A minibinder for a basic surface on a MarR regulator

A surface rich in arginine and lysine asks two things of a binder: partners for the charged tips of those side chains, and cover for their long hydrocarbon stems and the nonpolar residues between them. That is the problem at this site on a DNA-binding transcriptional regulator of the MarR family from Rhodobacterales, whose sequence here may represent only one domain. Nothing below was measured in an experiment; the structures and the binding effects are all computational predictions.

The target sequence: MSPKDFDLTQFLPYRLAVLSERVSKALSTVYTDPYDLTVSDWRVLVHTANEGAVSVREIHRTVNLEKPRVSRSVSRLVALGHLEKVTDRADKRLVKISLTAQGRAILDDILPKALAFEDSLTSVVSKEELAQVLAIAERLHARLDEMRADPDQRPMA

The starting binder, a helical protein of 93 residues: GRIEEAVEEFLEGIRENPEDVVWLQADYYWILKQRGFSEEEIREIFYQLFMKIPISLVENALKEFKEFLKEGGEEPAIINVEVLEKVLKERLQ

Co-folded model of the target and the binder:
């Protein structure tokens, strides 16, 4: 295949990136406009609420963001008073991140709006179609994990 | 003194979880600030700590904190890179 035969608009990685960016931007109005939160801040805030007191390392493992972005968001959310750092009770050499009452109140305001956005977005597909899309996405995630673990199958950097 | 005591405390933590050096170091910086250590004392603690861990962990930490600088040049990353480069240069002599 030559470069002139390549159609970027039909290239699956490009199409997924575009859709993801459009969905994320549309959703972000529920947290950016009222609270000046980035998508990184939003993901960190939600994950911390779900897990209780967690380390920054644990947050990083879940939110699929580069380490510097996670670190910046935690610092900003602490400065805004939405998160707090505490010394771990079992090991005083460790720091845990937890949600403050203010952070909980903000999340409680955002979550219903985020769920309403999801309902509106997915109203154009059946429950069966949505389940199939999610199942396919999980298979692709698993395949990417296999490729990362096998240097012979990794894309060139 | 309190510097040497902090070094031994944190060295034990790194030995228990050597793959987490960068995350542990960030925790230790915050903990030391809460305990009232000055920036100069913190630099000395990290210098002594990095002199006592395997050199491969020092090299990995330097690489990761340099990535932090590329993302925004945050103050803790600048301090950590300065100390790590000094330590690595001395250990490779």
């Amino acid at each position: 295949m030559s470069p002139k035969d390549f159609d970027l608009t039909q290239f699956l990685p490009y199409r997924l990136a575009v859709l993801s960016e459009r969905v994320s931007k549309a959703l972000s109005t529920v947290y950016t406009d009222p609270y000046d939160l980035t998508v990184s801040d939003w993901r960190v805030l939600v994950h911390t609420a779900n897990e209780g007191a967690v380390s920054v390392r644990e947050i990083h493992r879940t939110v699929n963001l580069e380490k510097p972005r996670v670190s910046r968001s935690v610092s900003r959310l602490v400065a805004l008073g939405h998160l707090e750092k505490v010394t771990d009770r079992a090991d005083k050499r460790l720091v845990k991140i937890s949600l403050t009452a203010q952070g909980r109140a903000i999340l409680d305001d955002i979550l219903p709006k985020a769920l309403a956005f999801e309902d509106s977005l997915t109203s154009v597909v059946s429950k069966e179609e949505l389940a199939q899309v999610l199942a396919i996405a999980e298979r692709l995630h698993a395949r990417l994990d296999e490729m990362r673990a096998d240097p012979d199958q990794r894309p060139m950097a | 003194g309190r510097i040497e005591e902090a070094v031994e405390e944190f060295l034990e933590g790194i030995r228990e979880n050597p793959e987490d050096v960068v995350w542990l170091q960030a925790d230790y910086y915050w903990i030391l600030k809460q305990r009232g250590f000055s920036e100069e004392e913190i630099r000395e603690i990290f210098y002594q700590l990095f002199m006592k861990i395997p050199i491969s962990l020092v090299e990995n930490a330097l690489k990761e904190f340099k990535e932090f600088l590329k993302e925004g040049g945050e103050e803790p990353a600048i301090i950590n890179v300065e100390v790590l480069e000094k330590v690595l240069k001395e250990r490779l002599q």

In the starting model, the binder's second helix runs across the site. Its W23 lies against target V56, R57, H60 and K67, on the helical side, while W30 covers target K85, V86 and V95 on the strands. Binder D27 also touches V95, and I31 reaches both V95 and the target's loop residue R93. Binder E9, F10 and Y28 gather around that same arginine. Salt bridges join binder E16 to target R93, D20 to target R57, and E64 to target K67, and binder F68 and E71 rest against target P68. Each trial mutates the current lead, at first this design, and is compared with it.

Trial 1 makes E16->D/D20->N/I31->L, and computed binding goes down sharply. The variant cannot be placed reliably on the target, so there are no new contacts to read. Aspartate shortens the first-helix side chain that reached target R93, asparagine removes the loop charge that paired with target R57, and leucine moves the branch point of the residue over target V95. Any of these could be responsible.

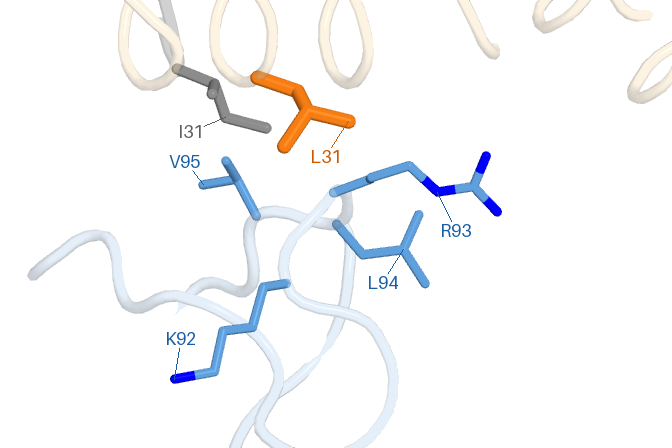
I31->L beside target K92, R93, L94 and V95, with the old side chain gray, the new one orange and the target's residues blue. Only one of the repeated predictions is pictured each time, with dashes for its possible hydrogen bonds; only those that persist from model to model count as bonds in the text.

Trial 2, L62->Y, is predicted to be very harmful, and again no trustworthy complex emerges. Binder L62 sits in the fourth helix with no lasting hold on the target, so the contacts do not explain the loss. A larger, more polar ring may disturb the binder's own packing.

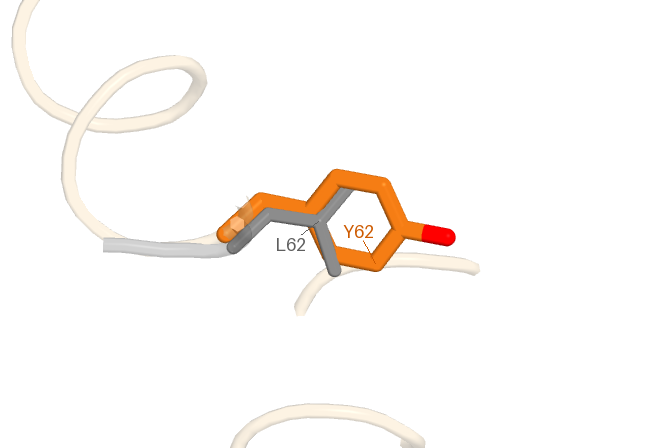
L62->Y overlaid on the earlier design's pose, with no target residue near enough to draw.

With E9->M/L24->Y/E64->D in trial 3, computed binding falls a long way and the binder's position becomes uncertain. Methionine removes an acid beside target R93, and tyrosine adds bulk at a second-helix position that had no regular target partner. Aspartate keeps the charge of E64 but may be too short to reach target K67. The three effects cannot be separated.

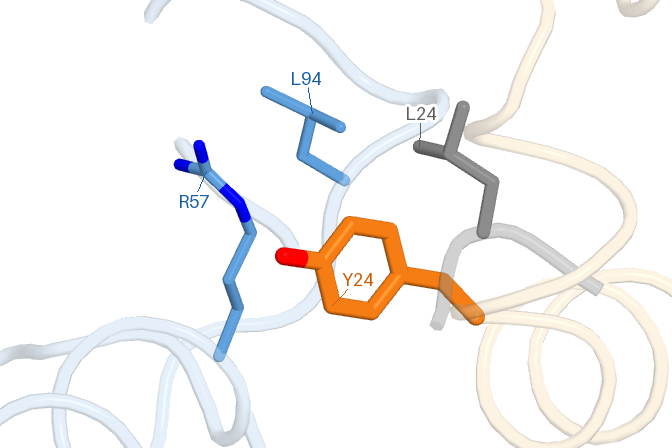
L24->Y overlaid on the earlier design's pose, near target R57 and L94.

Trial 4 makes L24->D alone, which is predicted to be strongly harmful. A nonpolar side chain becomes a short acid, and the model no longer settles on a binding mode. Since the leucine had no consistent target contact to lose, the interface offers no explanation for the result in this sequence.

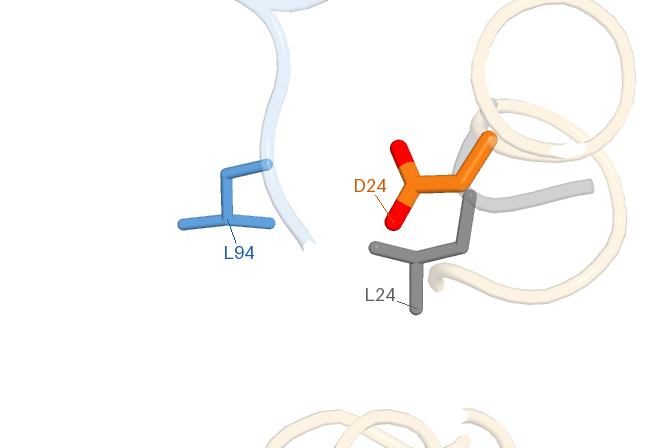
L24->D overlaid on the earlier design's pose, near target L94.

In trial 5, E9->L is predicted to be harmless, with no real gain either, so it is not kept. Leucine leans against target R93 as the glutamate did, although neighboring binder F10 loses touch with that arginine. Position 9 seems to supply surface for the arginine to rest on, with little need for a charge.

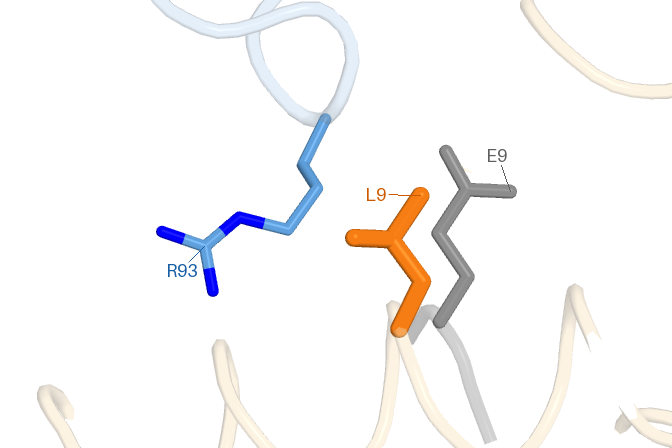
E9->L next to target R93.

Computed binding goes down with Y28->R in trial 6. The tyrosine, on the second helix, lay against target R93, whereas the new arginine finds no stable partner on the target. The likely cost is in replacing a neutral ring with a positive charge close to another positive charge.

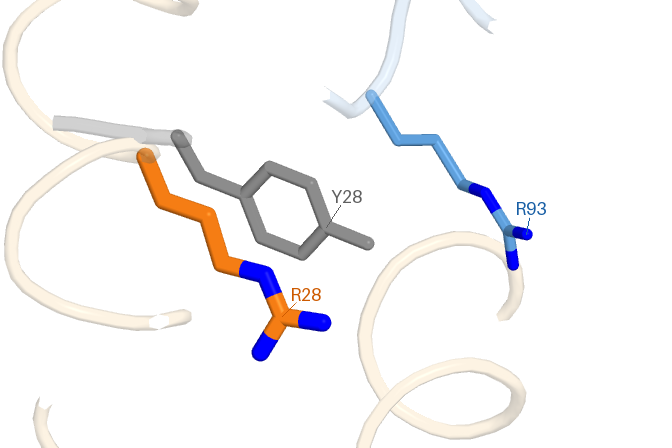
Y28->R next to target R93.

Trial 7 combines E12->D/D27->I/E74->Q, and the set is predicted to be very harmful, leaving the complex poorly defined. Binder E12 only grazed target R93, and E74, in a loop, had no settled contact. D27 did lie against target V95, where isoleucine might look a natural fit, but that mutation, like E74->Q, removes negative charge from a binder facing a basic site. Which change matters is unresolved.

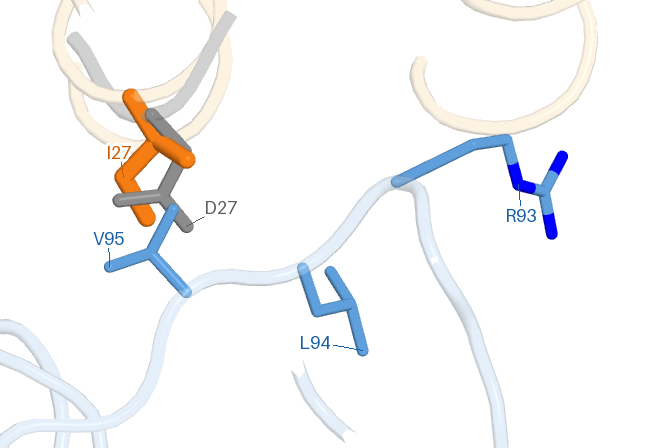
D27->I overlaid on the earlier design's pose, with target R93, L94 and V95.

For E9->R/E12->M/E71->L, trial 8, computed binding drops steeply, and no dependable arrangement of the two chains is found. Three binder acids go at once: two from the first helix near target R93, and one from the fourth helix against target P68. Position 9 tolerated a neutral leucine, but here it turns positive. Poorer charge matching is a plausible cause, though no single mutation can be blamed.

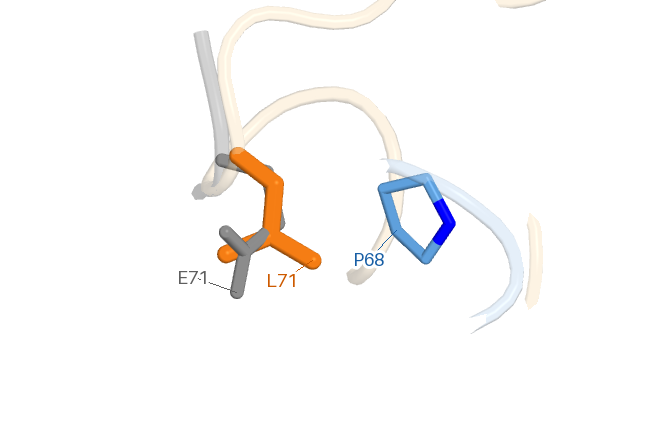
E71->L overlaid on the earlier design's pose, beside target P68.

Trial 9 makes Q25->M, and computed binding goes up. Neither the glutamine nor the methionine keeps up a contact with the target, so the benefit is presumably indirect. Methionine favors helices and is less polar, and it might steady the second helix against the rest of the binder. This variant becomes the current lead.

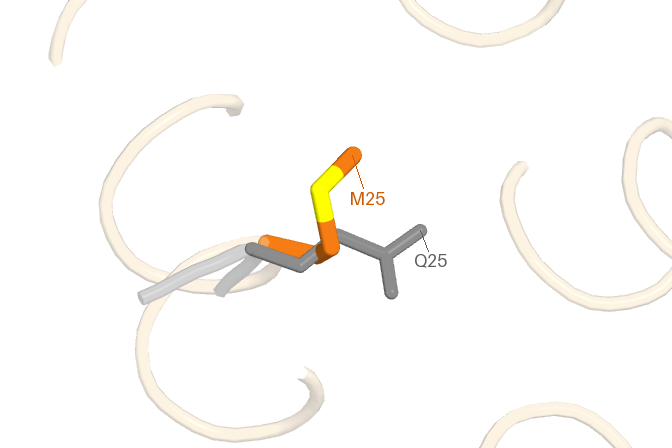
Q25->M, with no target residue close enough to be shown.

F10->L/I31->F/R35->L, in trial 10, is predicted to be severely harmful, and the model loses a clear placement for the binder. In the current lead, F10 touches target R93, I31 nestles against target R93, L94 and V95, and R35 just brushes target K92. The variant takes a ring from the first position, adds one at the second and removes the charge from the third. Crowding at position 31 is one possibility, but it is not tested separately.

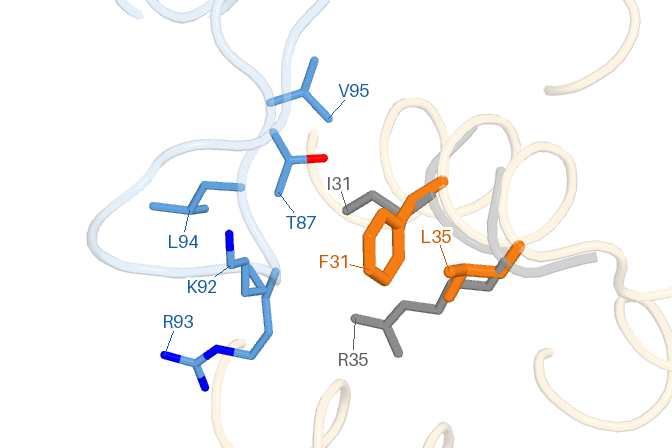
I31->F and R35->L overlaid on the earlier design's pose, with target T87, K92, R93, L94 and V95.

Trial 11, F68->Y, is predicted to be harmful. In the current lead, this fourth-helix phenylalanine covers target K67, P68 and S71. Tyrosine keeps P68 and S71 but lets go of the lysine, and binder E71 comes away from target P68. The added hydroxyl appears to shift a ring that fits better without it.

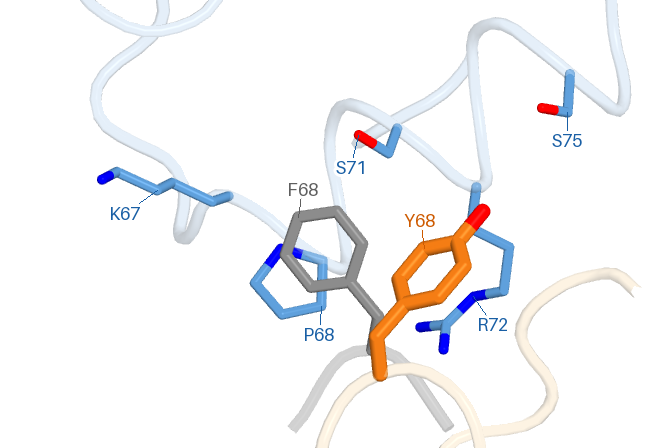
F68->Y among target K67, P68, S71, R72 and S75.

Trial 12 makes L24->D again, now alongside M25, and computed binding goes up. Where leucine only skimmed target L94, aspartate forms a salt bridge with target R57, already the partner of binder D20. Binder W23 extends its contact to target V70 and S71, and binder E71 pairs with target R69. Meanwhile target R93 loses its contact with binder Y28 and a salt bridge that binder E12 was making, suggesting a shift toward the helical side of the site.

The variant becomes the current lead. It differs from the trial 4 variant only at position 25, so the predicted value of this aspartate depends on its neighbor. Perhaps M25 stabilizes the helix enough to accommodate a residue with poor helical propensity, but the contacts do not establish that.

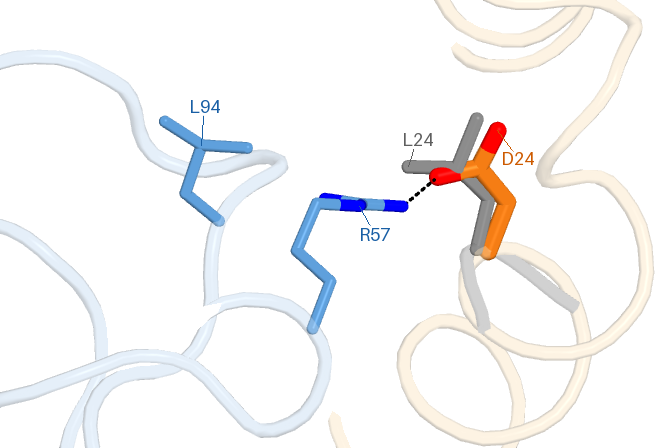
L24->D with target R57 and L94.

In trial 13, A26->Q/E74->L/A77->Y is predicted to be helpful. Neither alanine had engaged the target, but Q26 on the second helix and Y77 on the fifth both hydrogen bond to target S71. Leucine at 74 stays at the fringe of target S75, like the glutamate before it, and the salt bridge from binder E71 to target R69 disappears. Longer polar side chains reaching the serine are an attractive explanation, although the gain belongs to the set. All three mutations pass into the current lead.

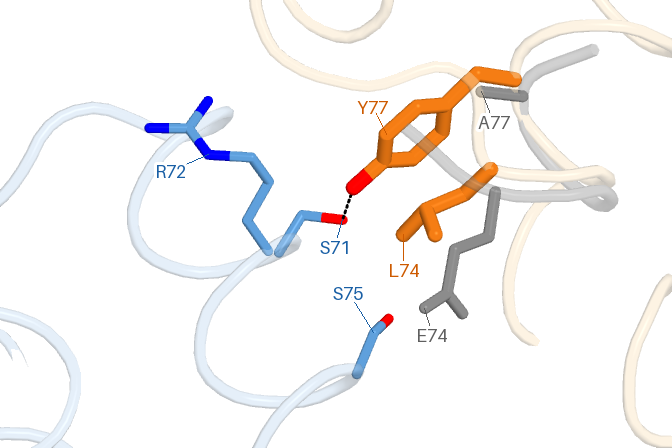
A77->Y and E74->L near target S71, R72 and S75.

Trial 14 makes E64->L, and computed binding goes down by a large margin. The glutamate formed a salt bridge with target K67, and leucine keeps only a glancing contact. Because this is a single mutation, it is good evidence that the predicted interface depends on that charge pair. A nonpolar side chain cannot compensate the lysine's charged tip.

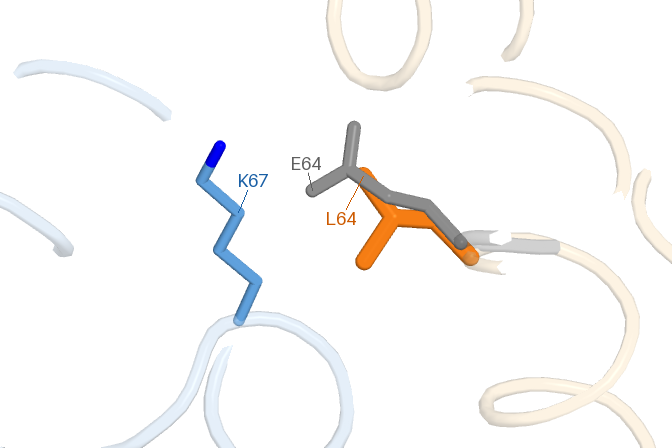
E64->L next to target K67.

Trial 15, I31->V, leaves computed binding essentially level. Isoleucine sat firmly against target R93 and V95, while valine, one carbon smaller, only brushes the stretch from K92 to V95. Binder D27 gains contact with target L94 and a hydrogen bond to the backbone of V95, and binder E9 gains a backbone hydrogen bond with target R93, but W23 withdraws from target V70 and S71. The gains and losses seem to cancel, and the current lead keeps I31.

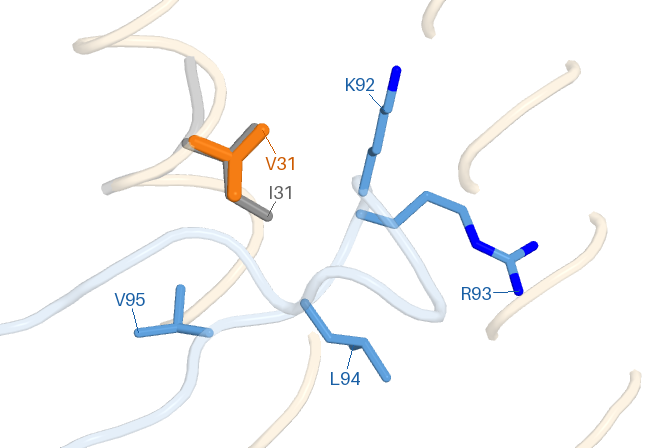
I31->V beside target K92, R93, L94 and V95.

V58->A, in trial 16, is predicted to be harmless but brings no benefit. This fourth-helix position stays out of the interface with either side chain, and the binder apparently tolerates the smaller one. The valine stays.

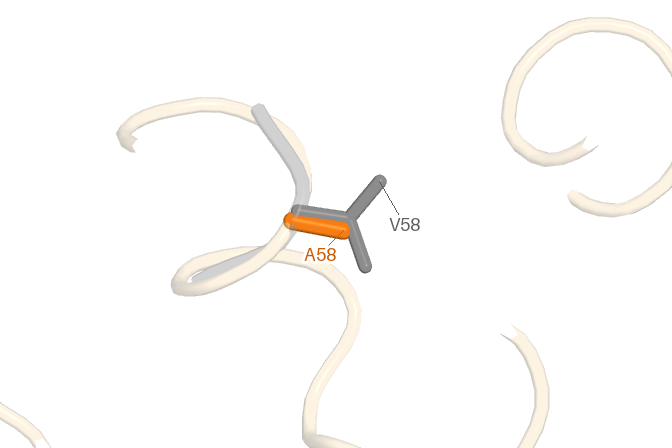
V58->A, with no target residue within drawing range.

Trial 17 restores three starting residues with D24->L/M25->Q/Y77->A, and computed binding goes down. The salt bridge from position 24 to target R57 gives way to faint contact with R57 and L94, the hydrogen bond from position 77 to target S71 goes, and position 25 remains away from the target. Binder W23 also loses target V70 and S71. Toward the strands, binder Y28 regains target R93, I31 reaches target L94, and D27 hydrogen bonds to the backbone of target V95. These evidently do not make up for the reversions, whose separate costs are unknown.

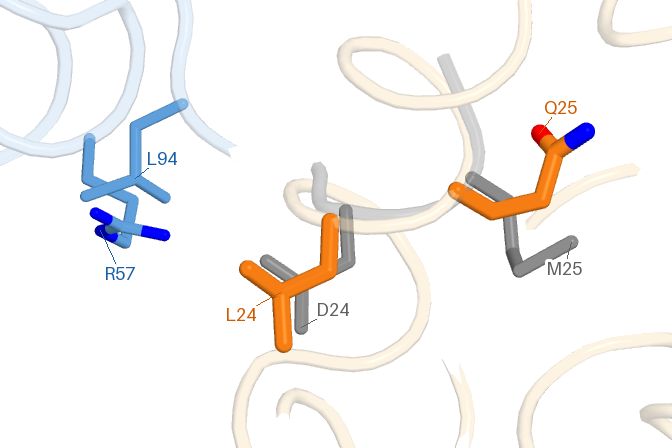
D24->L and M25->Q, with target R57 and L94.

Trial 18 makes F10->Y/W23->S/W30->E, which is predicted to be very harmful and yields no credible complex. W23 had spread over target V56, R57, H60, K67, V70 and S71, and serine can cover little of that. W30 had covered target K85, V86 and V95, where glutamate might suit the lysine but not the valines. Losing both indoles is the likeliest cause, though the hydroxyl added to F10 near target R93 may contribute.

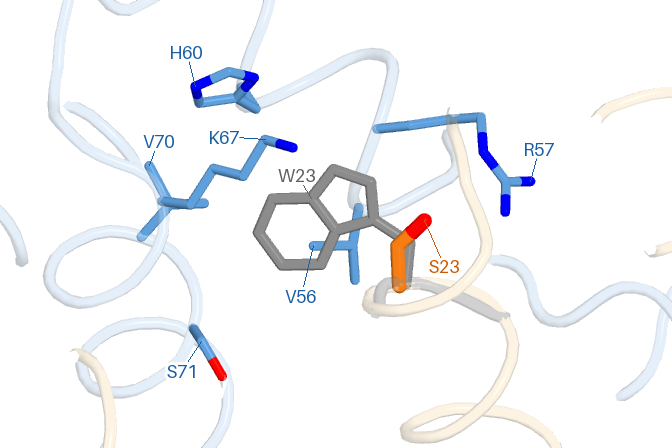
W23->S overlaid on the earlier design's pose, with target V56, R57, H60, K67, V70 and S71.

The best design overall is the one from trial 13, carrying L24->D/Q25->M/A26->Q/E74->L/A77->Y. Its computed binding is far above that of the starting binder, and its interface is predicted with confidence.

Its sequence: GRIEEAVEEFLEGIRENPEDVVWDMQDYYWILKQRGFSEEEIREIFYQLFMKIPISLVENALKEFKEFLKEGGLEPYIINVEVLEKVLKERLQ

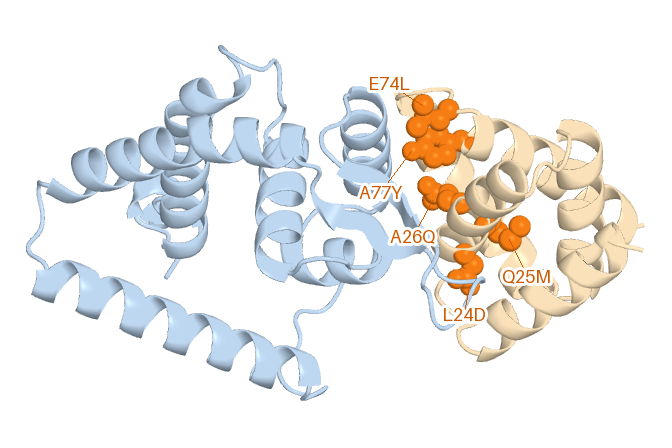
The whole final complex, with the target pale blue, the binder pale orange and the side chains that differ from the start as orange spheres.

For this target, the predictions favor a binder that lays large aromatic side chains across the site and sets acids against its basic residues. Binder W23 covers the target's helical patch and W30 its strands, though they were only changed together. F68 suits target K67 and P68 better than tyrosine does, and isoleucine or valine serves at position 31 near target V95. The best-supported charge pair is binder E64 with target K67. Target R57 takes binder D20 and D24, the latter favored only with M25 beside it, and target R93 takes binder E16, with either glutamate or leucine alongside at position 9. Target S71 is met by long hydrogen-bonding side chains, Q26 and Y77, which were favored as a group with L74.

The predictions argue against making position 64 nonpolar, putting arginine at 28 near target R93, stripping several acids at once, or giving up both tryptophans. They also call for care away from the interface, where methionine at 25 raises computed binding and tyrosine at 62 lowers it sharply.